Researcher: An arginine stands out at this site, a positive charge with an aspartate and a glutamate nearby. The target is a PilZ domain-containing protein from Sphingomonadaceae, and the binder is an antibody Fv.

Target: MATASYGLTEQVAAAERRRAERREVALDTLMADREGRTFAVRILNLSGAGFMAQSEWPLCERAPVRVDIPTIGWLRAEIVWVLGDRVGGNFREPIDAEAFATFVKVFGEHPRG

Starting design: VH: QVQLVQSGAEVKKPGASVKVSCKASGYNIIRYAFHWVRQAPGQRPEWMGWIQTYRGTTKYSQKFQDRVNLTRDTSASTVFMELINLRFEDTAIYYCIRLFTYDPWGQGTLVTVSS VL: EIVLTQSPLSLPVTLGQPASISCRSSQDLTASNGVTYLNWFQQRPGQSPRRLIYKASNRDSGVPDRFSGSGSGTDFTLRISRVEAEDIGVYYCMQNLQEPITFGQGTRLEIK

Modelled complex:
């Protein structure tokens, strides 16, 4: 496995960092699909590597999207799972740790409603 | 916990404009988006558009896009709906509604267009 | 845009008896993700609408279990198993599959 040079240990460490940093939020923001169609989503939780969202627009696994994360900007992502109107996505590039910390200060508290 | 409190009833003449406010109490609105919907007497509710408060990005119903303007003042936790060139048919109760849950609704603002 | 047609538009009922309200959509409201984007609202006299049912059959928080939603595709029903005096008002279906979001004409429920 040529790509195994960064190994399962690195993958596990990355997954643990993503899980450890995941923050619950309730943030109504914007997402765009491949065709540039923009729609509202509710981000339910977020880490430097990915998110879970509620979308009223139907999304499919493997769909490339862009998501607007306040204080950070529009980020490219891919939908990795869909369960009803809930979706999980991974960012193509992890959010910078300092930028994520800033976001958490503004939006990191548990939402109402 | 979040309540949406709207400005009071207004009486306007045809051709005028109206600006309705909707204040979210207890929270800064920066994390929410809001619909605006109106309901004329005896009629079904009618969607006008929504505003996402962080960037102020809006989306408007095609019917209203030339006459409606949605704005916000995040420091005052308030969103606004302005409707210009009022007609008699614009007489309605106007509601702000939190996106996604469609709850809560503001208490409604009656706008009466009368000569 | 998606048209929702409710029937009946006026529904007189006897207290304690069941009531059913129909909503027909001009388009299938089930998206490719399997979710059906049909909602029911109650508007009591002089009040703002309140959501009762979302995703065709899920009761919203605090909604009594005498309310239930059913249906799929284009045909939907709101059922009240035993009508109470506080149920007087107008009931609307609403779709949020696509913009513009649209409402049915409303069904006025009255006690006889």
């Amino acid at each position: 496995m040529a790509t195994a040079s960064y190994g399962l240990t690195e993958q596990v460490a990355a997954a643990e960092r993503r899980r450890a940093e995941r923050r619950e939020v309730a943030l109504d923001t914007l997402m765009a699909d491949r065709e540039g169609r923009t729609f509202a989503v509710r981000i339910l939780n977020l880490s430097g590597a990915g998110f879970m969202a509620q979308s009223e627009w139907p999304l499919c696994e493997r769909a490339p999207v862009r998501v607007d994360i306040p204080t950070i900007g529009w980020l490219r992502a891919e939908i990795v799972w869909v369960l009803g109107d809930r979706v999980g996505g991974n960012f193509r590039e992890p959010i910078d740790a300092e930028a994520f910390a800033t976001f958490v200060k503004v939006f990191g508290e548990h939402p109402r409603g | 916990q979040v309540q949406l409190v709207q400005s009071g009833a207004e009486v306007k003449k045809p051709g005028a404009s109206v600006k309705v406010s909707c204040k979210a109490s207890g929270y800064n609105i920066i994390r929410y988006a809001f619909h605006w919907v109106r309901q004329a007497p005896g009629q079904r509710p009618e969607w006008m558009g929504w505003i996402q408060t962080y960037r102020g990005t809006t989306k408007y119903s095609q019917k209203f896009q030339d006459r409606v303007n949605l704005t916000r003042d995040t420091s005052a936790s308030t969103v606004f709906m302005e409707l210009i060139n009022l007609r008699f048919e614009d007489t309605a109760i106007y509601y702000c509604i939190r996106l996604f849950t469609y709850d809560p609704w503001g208490q409604g603002t009656l706008v009466t267009v009368s000569s | 845009e998606i048209v929702l047609t409710q029937s009946p538009l006026s529904l007189p009922v006897t207290l304690g008896q069941p009531a059913s309200i129909s909503c027909r959509s001009s388009q299938d409201l089930t998206a490719s993700n399997g979710v059906t984007y049909l909602n029911w609202f109650q508007q009591r006299p002089g009040q703002s609408p309140r959501r009762l049912i979302y995703k065709a059959s899920n009761r919203d928080s605090g909604v009594p279990d005498r309310f239930s939603g059913s249906g799929s595709g284009t045909d939907f029903t709101l059922r009240i198993s035993r009508v109470e005096a506080e149920d007087i008002g107008v009931y609307y279906c609403m779709q949020n599959l696509q913009e513009p979001i649209t409402f049915g004409q409303g069904t006025r429920l009255e006690i006889k």

Modeller: That is the target's Arg42, near its Asp28 and Glu56. Binder residues carry VH or VL, numbered sequentially along each chain; the rest are the target's. All structures and outcomes here are computed, not measured, however believable they seem. Each design edits the template, our best so far.

Researcher: Is predicted binding stronger or weaker with VH Y32N+A33S+Q52I?

Modeller: Much stronger, so this becomes the template. VH Ser33 keeps the backbone hydrogen bond to Asp28 and adds packing there. VH Ile52 lies against Leu30 as glutamine did, plausibly a better hydrophobic match. VH Asn32, like the tyrosine, only grazes Asp28 and Arg42. No single edit can take the credit.

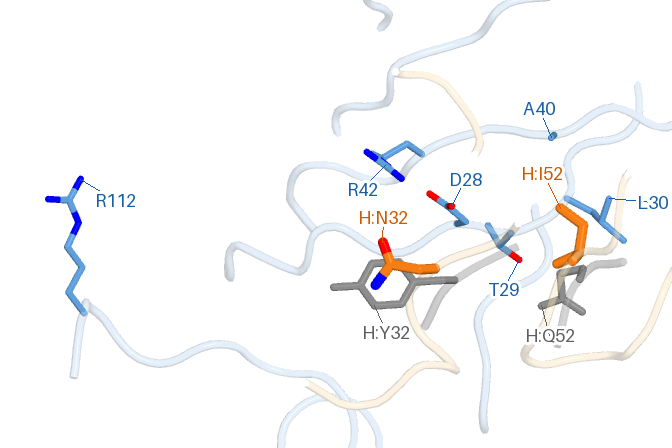
VH Q52I+Y32N near Asp28, Leu30 and Arg42, with old side chains gray, new ones orange and target residues blue. Only one of the repeated predictions is pictured each time, with dashes for its possible hydrogen bonds; a bond that most other predictions lack is treated as absent in the text.

Researcher: Is VH L99G+T101S with VL E99Q neutral for predicted binding?

Modeller: Yes, roughly, and the template stays. VH Gly99 loses leucine's backbone hydrogen bond to Arg42, VH Ser101 makes no steady contact, and VL Gln99 brushes Glu56. A new hydrogen bond from VH Ser33 to Asp28 may offset the losses.

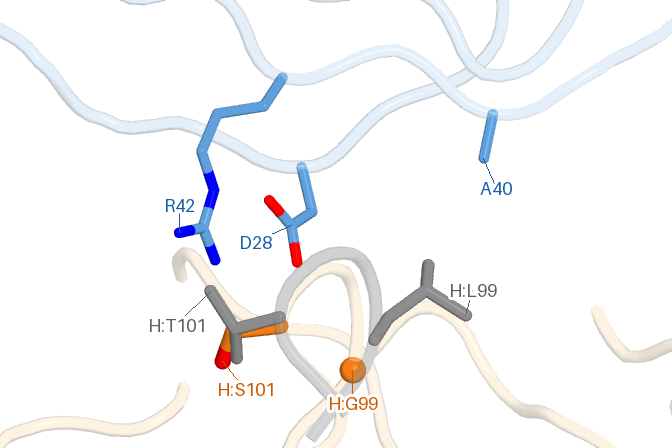
VH L99G+T101S near Asp28, Ala40 and Arg42.

Researcher: Does VH R31V+R98E improve complementarity?

Modeller: No, predicted binding worsens. VH Val31 still packs against Leu27 and Phe107 but cannot make arginine's hydrogen bonds to the Val25 and Phe107 backbones. VH Glu98 turns a like-charge encounter with Arg42 into a salt bridge, yet sits near Asp28, perhaps trading one repulsion for another.

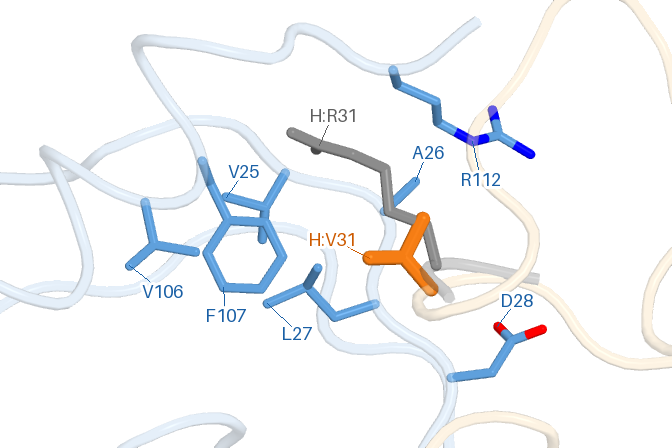
VH R31V near Val25, Leu27 and Phe107.

Researcher: Does VH R31Q+R55Q with VL Y37F cost us binding?

Modeller: Yes, the predicted loss is large. VH Gln31 drops those same backbone bonds. VH Gln55 replaces the Asp68 salt bridge with hydrogen bonds to Asp68 and Thr29, possibly a poor exchange. VL Phe37 rests against Glu56 as tyrosine did.

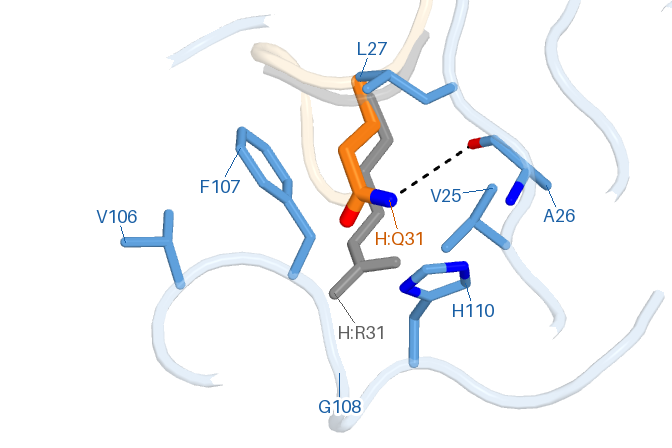
VH R31Q near Val25, Leu27 and Phe107.

Researcher: Does binding survive VH R31N+N32Y+Y102F intact?

Modeller: No, it is predicted to weaken. VH Asn31 bonds to His110 instead of the Val25 and Phe107 backbones, and the restored VH Tyr32 hardly reaches Asp28. VH Phe102 lacks the hydroxyl that bonded to Glu56.

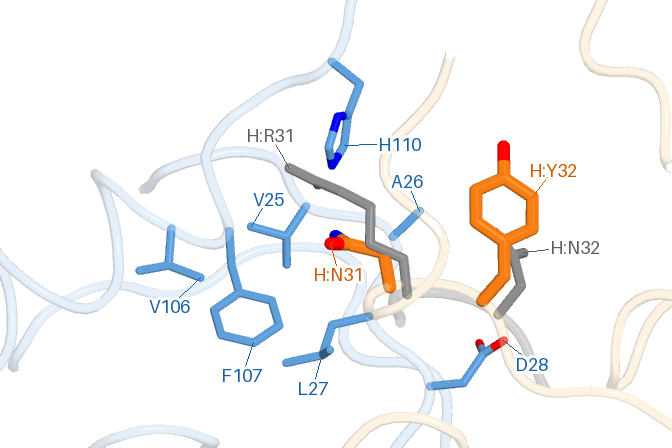
VH R31N+N32Y near Asp28, Phe107 and His110.

Researcher: Stronger or weaker for VH R55G+F100V+Y102W?

Modeller: Far weaker in the prediction, and the pose shifts. VH Gly55 gives up the Asp68 salt bridge. VH Phe100 spread over Asp28, Ala40, Val41, Arg42 and Glu56, whereas the smaller valine covers only Val41, Arg42 and Gln54. VH Trp102 preserves the bond to Glu56.

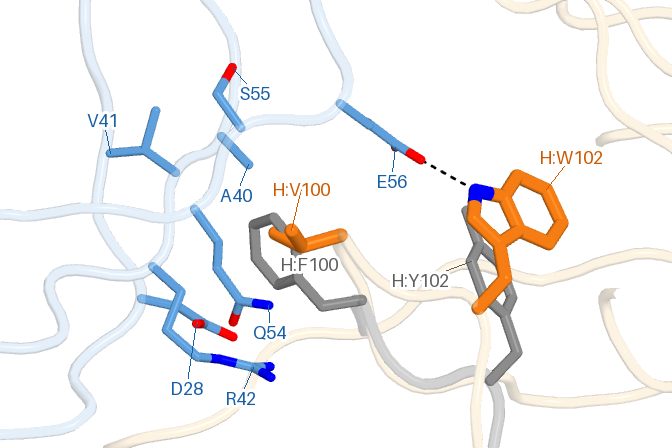
VH F100V+Y102W near Val41, Arg42 and Glu56.

Researcher: Is VH S33R+Y54P with VL N96R a neutral change?

Modeller: No, it is predicted to be severely detrimental. The old residues met Asp28, Pro70 and Glu56, respectively. The new complex has no reliable placement, so contacts cannot explain the result, though bulky arginines or a rigid proline could disturb the loops.

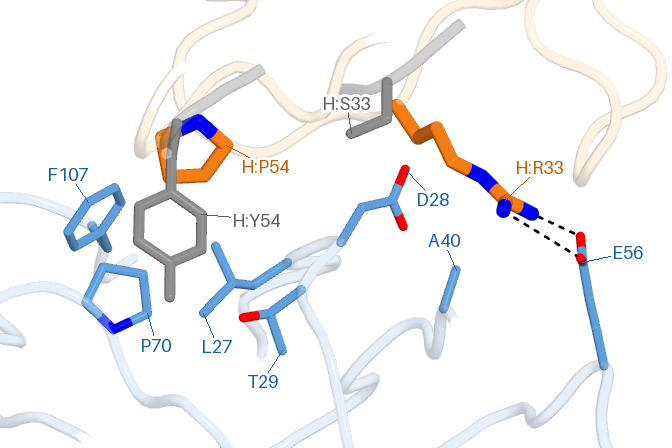
VH Y54P+S33R with Asp28, Pro70 and Phe107.

Researcher: Does VH L99N+T101S with VL E99Q improve the fit?

Modeller: Yes, predicted binding improves, and this is the new template. VH Asn99 loses the Arg42 backbone bond and only skims Asp28, Ala40, Arg42 and Glu56. Nearby, VH Ser33 bonds to Asp28, VH Ile52 reaches Ala40, and VH Lys59 bonds to the Thr38 backbone, though VL Asn96 releases Glu56. The earlier glycine design shared the other two edits, so asparagine makes the difference between them, perhaps by shaping the loop.

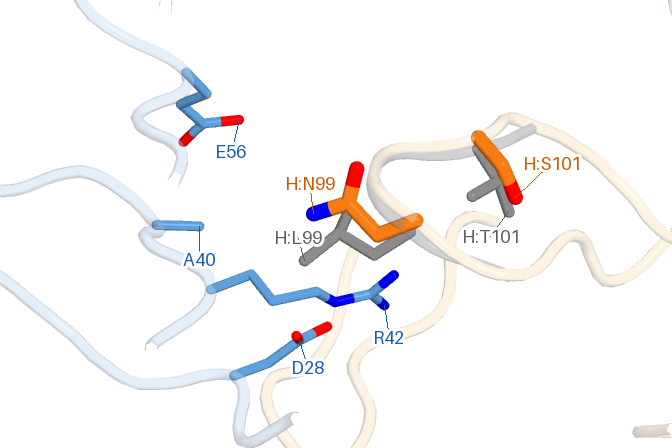
VH L99N+T101S near Asp28, Arg42 and Glu56.

Researcher: Does VH R31F+Y54H cost anything?

Modeller: No, predicted binding holds about level, and the template stays. VH Phe31 keeps the Asp28 backbone pairing and Phe107 packing without arginine's side-chain bonding. VH His54 stays on Pro70, exchanging tyrosine's Phe107 contact and Thr71 backbone bond for a bond to Thr29.

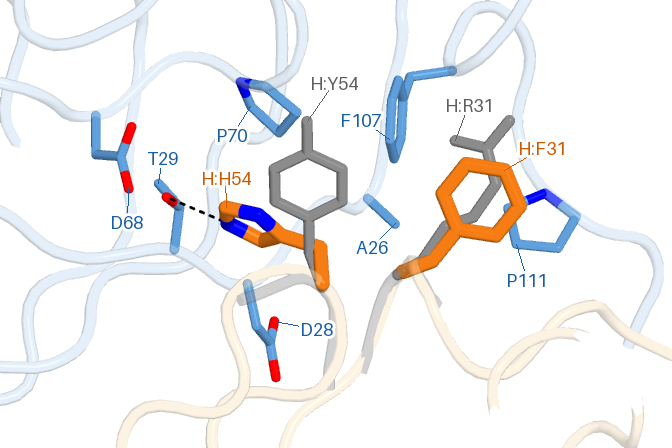
VH R31F+Y54H near Thr29, Pro70 and Phe107.

Researcher: Does binding come through VH Y54L with VL K55R intact?

Modeller: Yes, and it improves in the prediction, so both carry forward. VH Leu54 loses the Thr71 bond but still packs against Pro70 and Phe107, suggesting that a hydrophobic side chain suffices. VL Arg55 keeps the Asp85 salt bridge and adds contact with Gly84. VH Trp50 also gains a hydrogen bond to Glu56. Either edit could be responsible.

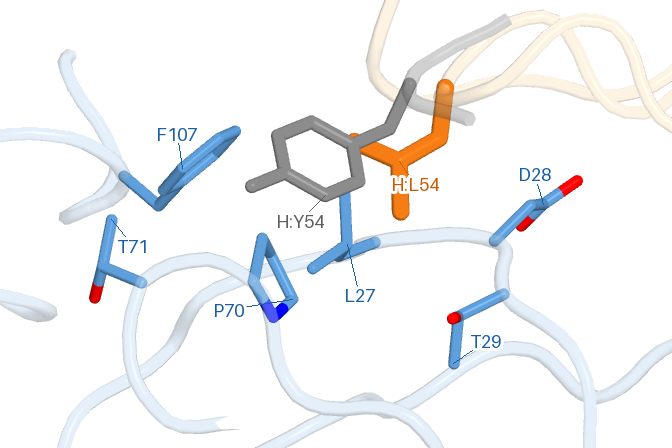
VH Y54L near Pro70, Thr71 and Phe107.

Researcher: Which word fits VH R98P+F100Y, stronger or weaker?

Modeller: Weaker, by a wide predicted margin. VH Pro98 removes the like charge near Arg42, and VH Tyr100 adds hydrogen bonds to the backbone of Ala40, Val41 and Arg42. However, it leaves Asp28, and VH Trp50 loses Glu56. Proline may distort the loop, or the hydroxyl may crowd a snug site.

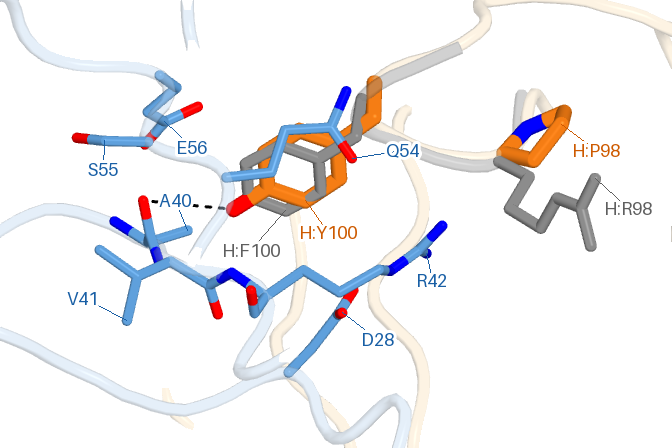
VH F100Y+R98P near Ala40, Val41 and Arg42.

Researcher: Is VH R31K+N99Q neutral?

Modeller: Yes, about neutral as modelled, so we keep the template. VH Lys31 retains arginine's backbone bonds and adds a Glu109 salt bridge, while losing Phe107 packing. VH Gln99 bonds to Arg42 and Glu56, which asparagine only skimmed. The extra polar contacts bring no clear gain.

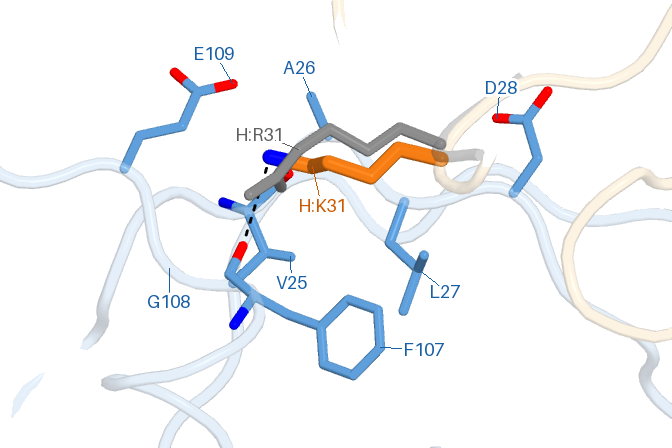
VH R31K near Val25, Phe107 and Glu109.

Researcher: Does VH I52M+R55Y improve complementarity?

Modeller: No, predicted binding worsens sharply. VH Met52 keeps Thr29 and Leu30 but trades Ala40 for Asp28. VH Tyr55 hydrogen-bonds to Asp68 without the charge for a salt bridge, and VH Trp50 loses Glu56.

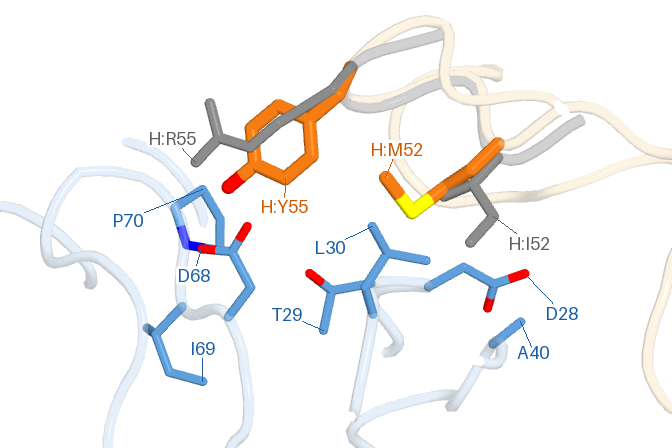
VH I52M+R55Y near Leu30, Ala40 and Asp68.

Researcher: Do we lose binding with VH S33A and VL Y37F?

Modeller: Yes, a great deal in the prediction, although only two hydroxyls go. VH Ala33 keeps the backbone bond to Asp28 but loses serine's side-chain bond. VL Phe37 scarcely reaches Pro58, where tyrosine packed, and VH Trp50 again loses Glu56. Either hydroxyl might help seat the antibody.

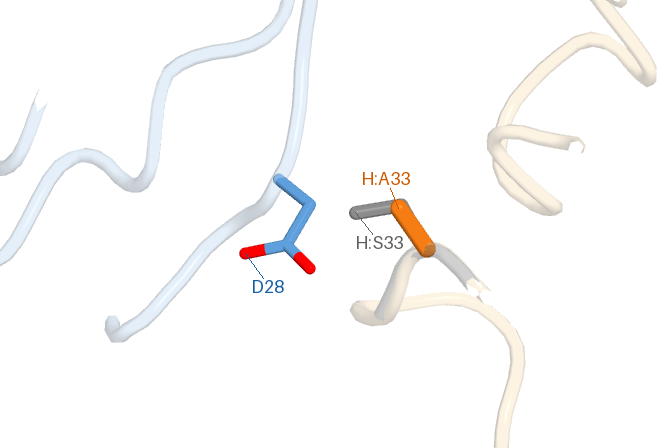
VH S33A beside Asp28.

Researcher: Does binding survive VH R55N+F100I with VL S32R?

Modeller: No, it is predicted to weaken greatly. VH Asn55 barely reaches Asp68, ending the salt bridge. VH Ile100 holds Ala40 through Arg42 and Gln54, but lacks the ring's reach to Asp28, Ser55 and Glu56. VL Arg32, like serine, only brushes Cys60.

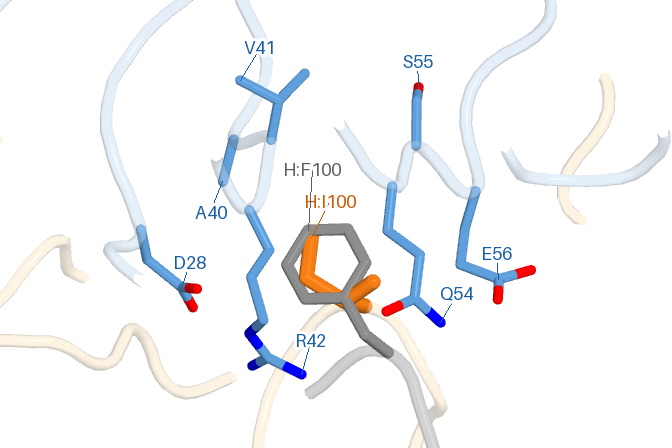
VH F100I near Asp28, Arg42 and Glu56.

Researcher: Stronger or weaker with VH K59T and VL Q98Y+Q99K?

Modeller: Weaker, as computed. VH Thr59 loses the Thr38 backbone bond, and VL Tyr98 loses a faint contact with Trp57. VL Lys99 turns glutamine's hydrogen bond to Glu56 into a salt bridge, but VH Trp50 lets go of that glutamate, possibly displaced.

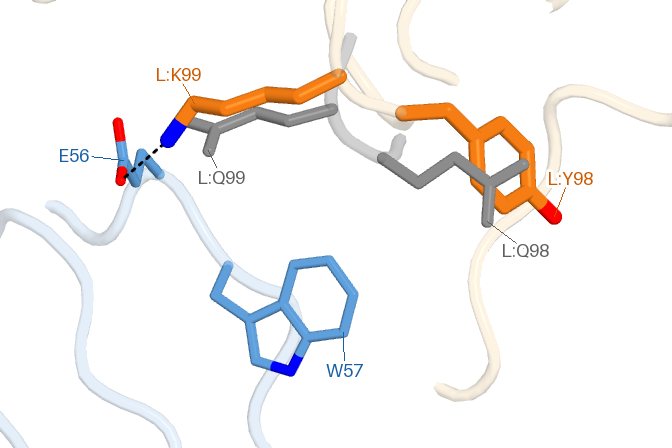
VL Q99K+Q98Y near Glu56 and Trp57.

Researcher: Is VH R31Y+I52L+R55V neutral?

Modeller: No, the predicted harm is large. VH Tyr31 keeps the packing but drops the Val25 and Phe107 bonds. VH Leu52 slips off Ala40 toward Asp28, as methionine did, and VH Val55 cannot pair with Asp68's charge.

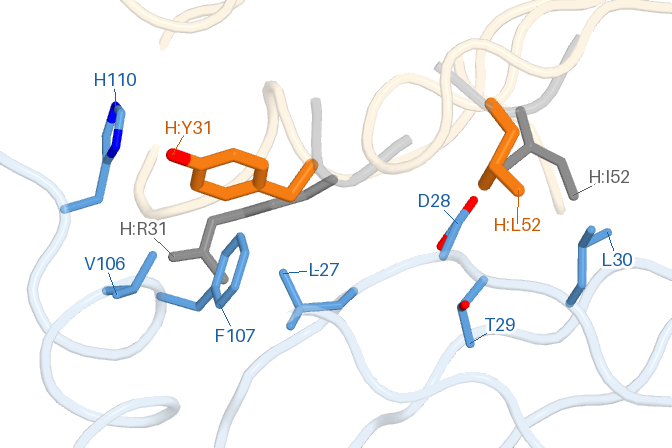
VH R31Y+I52L near Leu27, Leu30 and Phe107.

Researcher: Does VH R31M+I52M+F100Y give a better fit?

Modeller: No, predicted binding falls steeply. VH Met31 loses Phe107 and the Val25 bond, VH Met52 leaves Ala40, and VH Trp50 loses Glu56. VH Tyr100 again bonds to the backbone from Ala40 to Arg42. This loss comes without proline, which casts suspicion on tyrosine, though the methionines confound it.

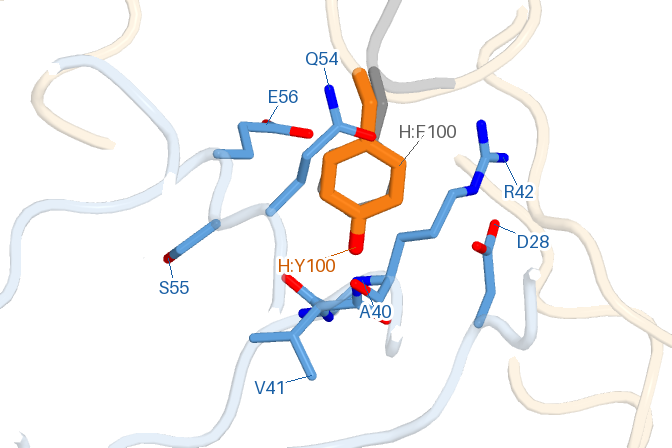
VH F100Y near Ala40, Val41 and Arg42.

Researcher: Which design is best overall, and what does this target want?

Modeller: The template carrying VH Y32N+A33S+Q52I+Y54L+L99N+T101S and VL K55R+E99Q. It has a confidently modelled interface and is predicted to bind far better than the start.

Final design: VH: QVQLVQSGAEVKKPGASVKVSCKASGYNIIRNSFHWVRQAPGQRPEWMGWIITLRGTTKYSQKFQDRVNLTRDTSASTVFMELINLRFEDTAIYYCIRNFSYDPWGQGTLVTVSS VL: EIVLTQSPLSLPVTLGQPASISCRSSQDLTASNGVTYLNWFQQRPGQSPRRLIYRASNRDSGVPDRFSGSGSGTDFTLRISRVEAEDIGVYYCMQNLQQPITFGQGTRLEIK

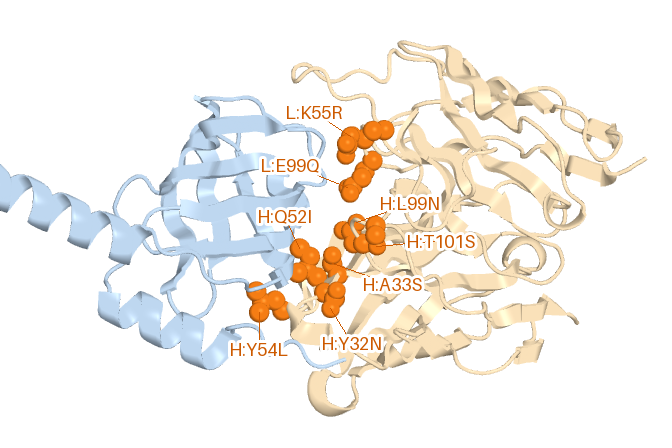
The whole final complex, target pale blue and binder pale orange, with side chains that differ from the start as orange spheres.

Edits always came in groups, so individual preferences are inferences. The predictions favor phenylalanine at VH 100 across Ala40, Val41 and Arg42, and arginine at VH 55 against Asp68. Every design replacing either fared far worse.

Around that core, they favor a small hydroxyl at VH 33 for Asp28, isoleucine at VH 52 over Leu30 and Ala40, and hydrophobic leucine at VH 54 against Pro70 and Phe107. VH 31 pairs its backbone with Asp28 and tolerates some variety, while VH 99 suits an amide. VH Trp50 and VL Gln99 hydrogen-bond to Glu56, VL Tyr37 covers Pro58, and VL Arg55 meets Asp85.

The predictions argue against shrinking or hydroxylating VH Phe100, removing the charge at VH 55, reshaping VH Ile52, or stripping the hydroxyls from VH Ser33 and VL Tyr37. They give little reward for a new salt bridge or hydrogen bond that comes at the expense of the existing fit.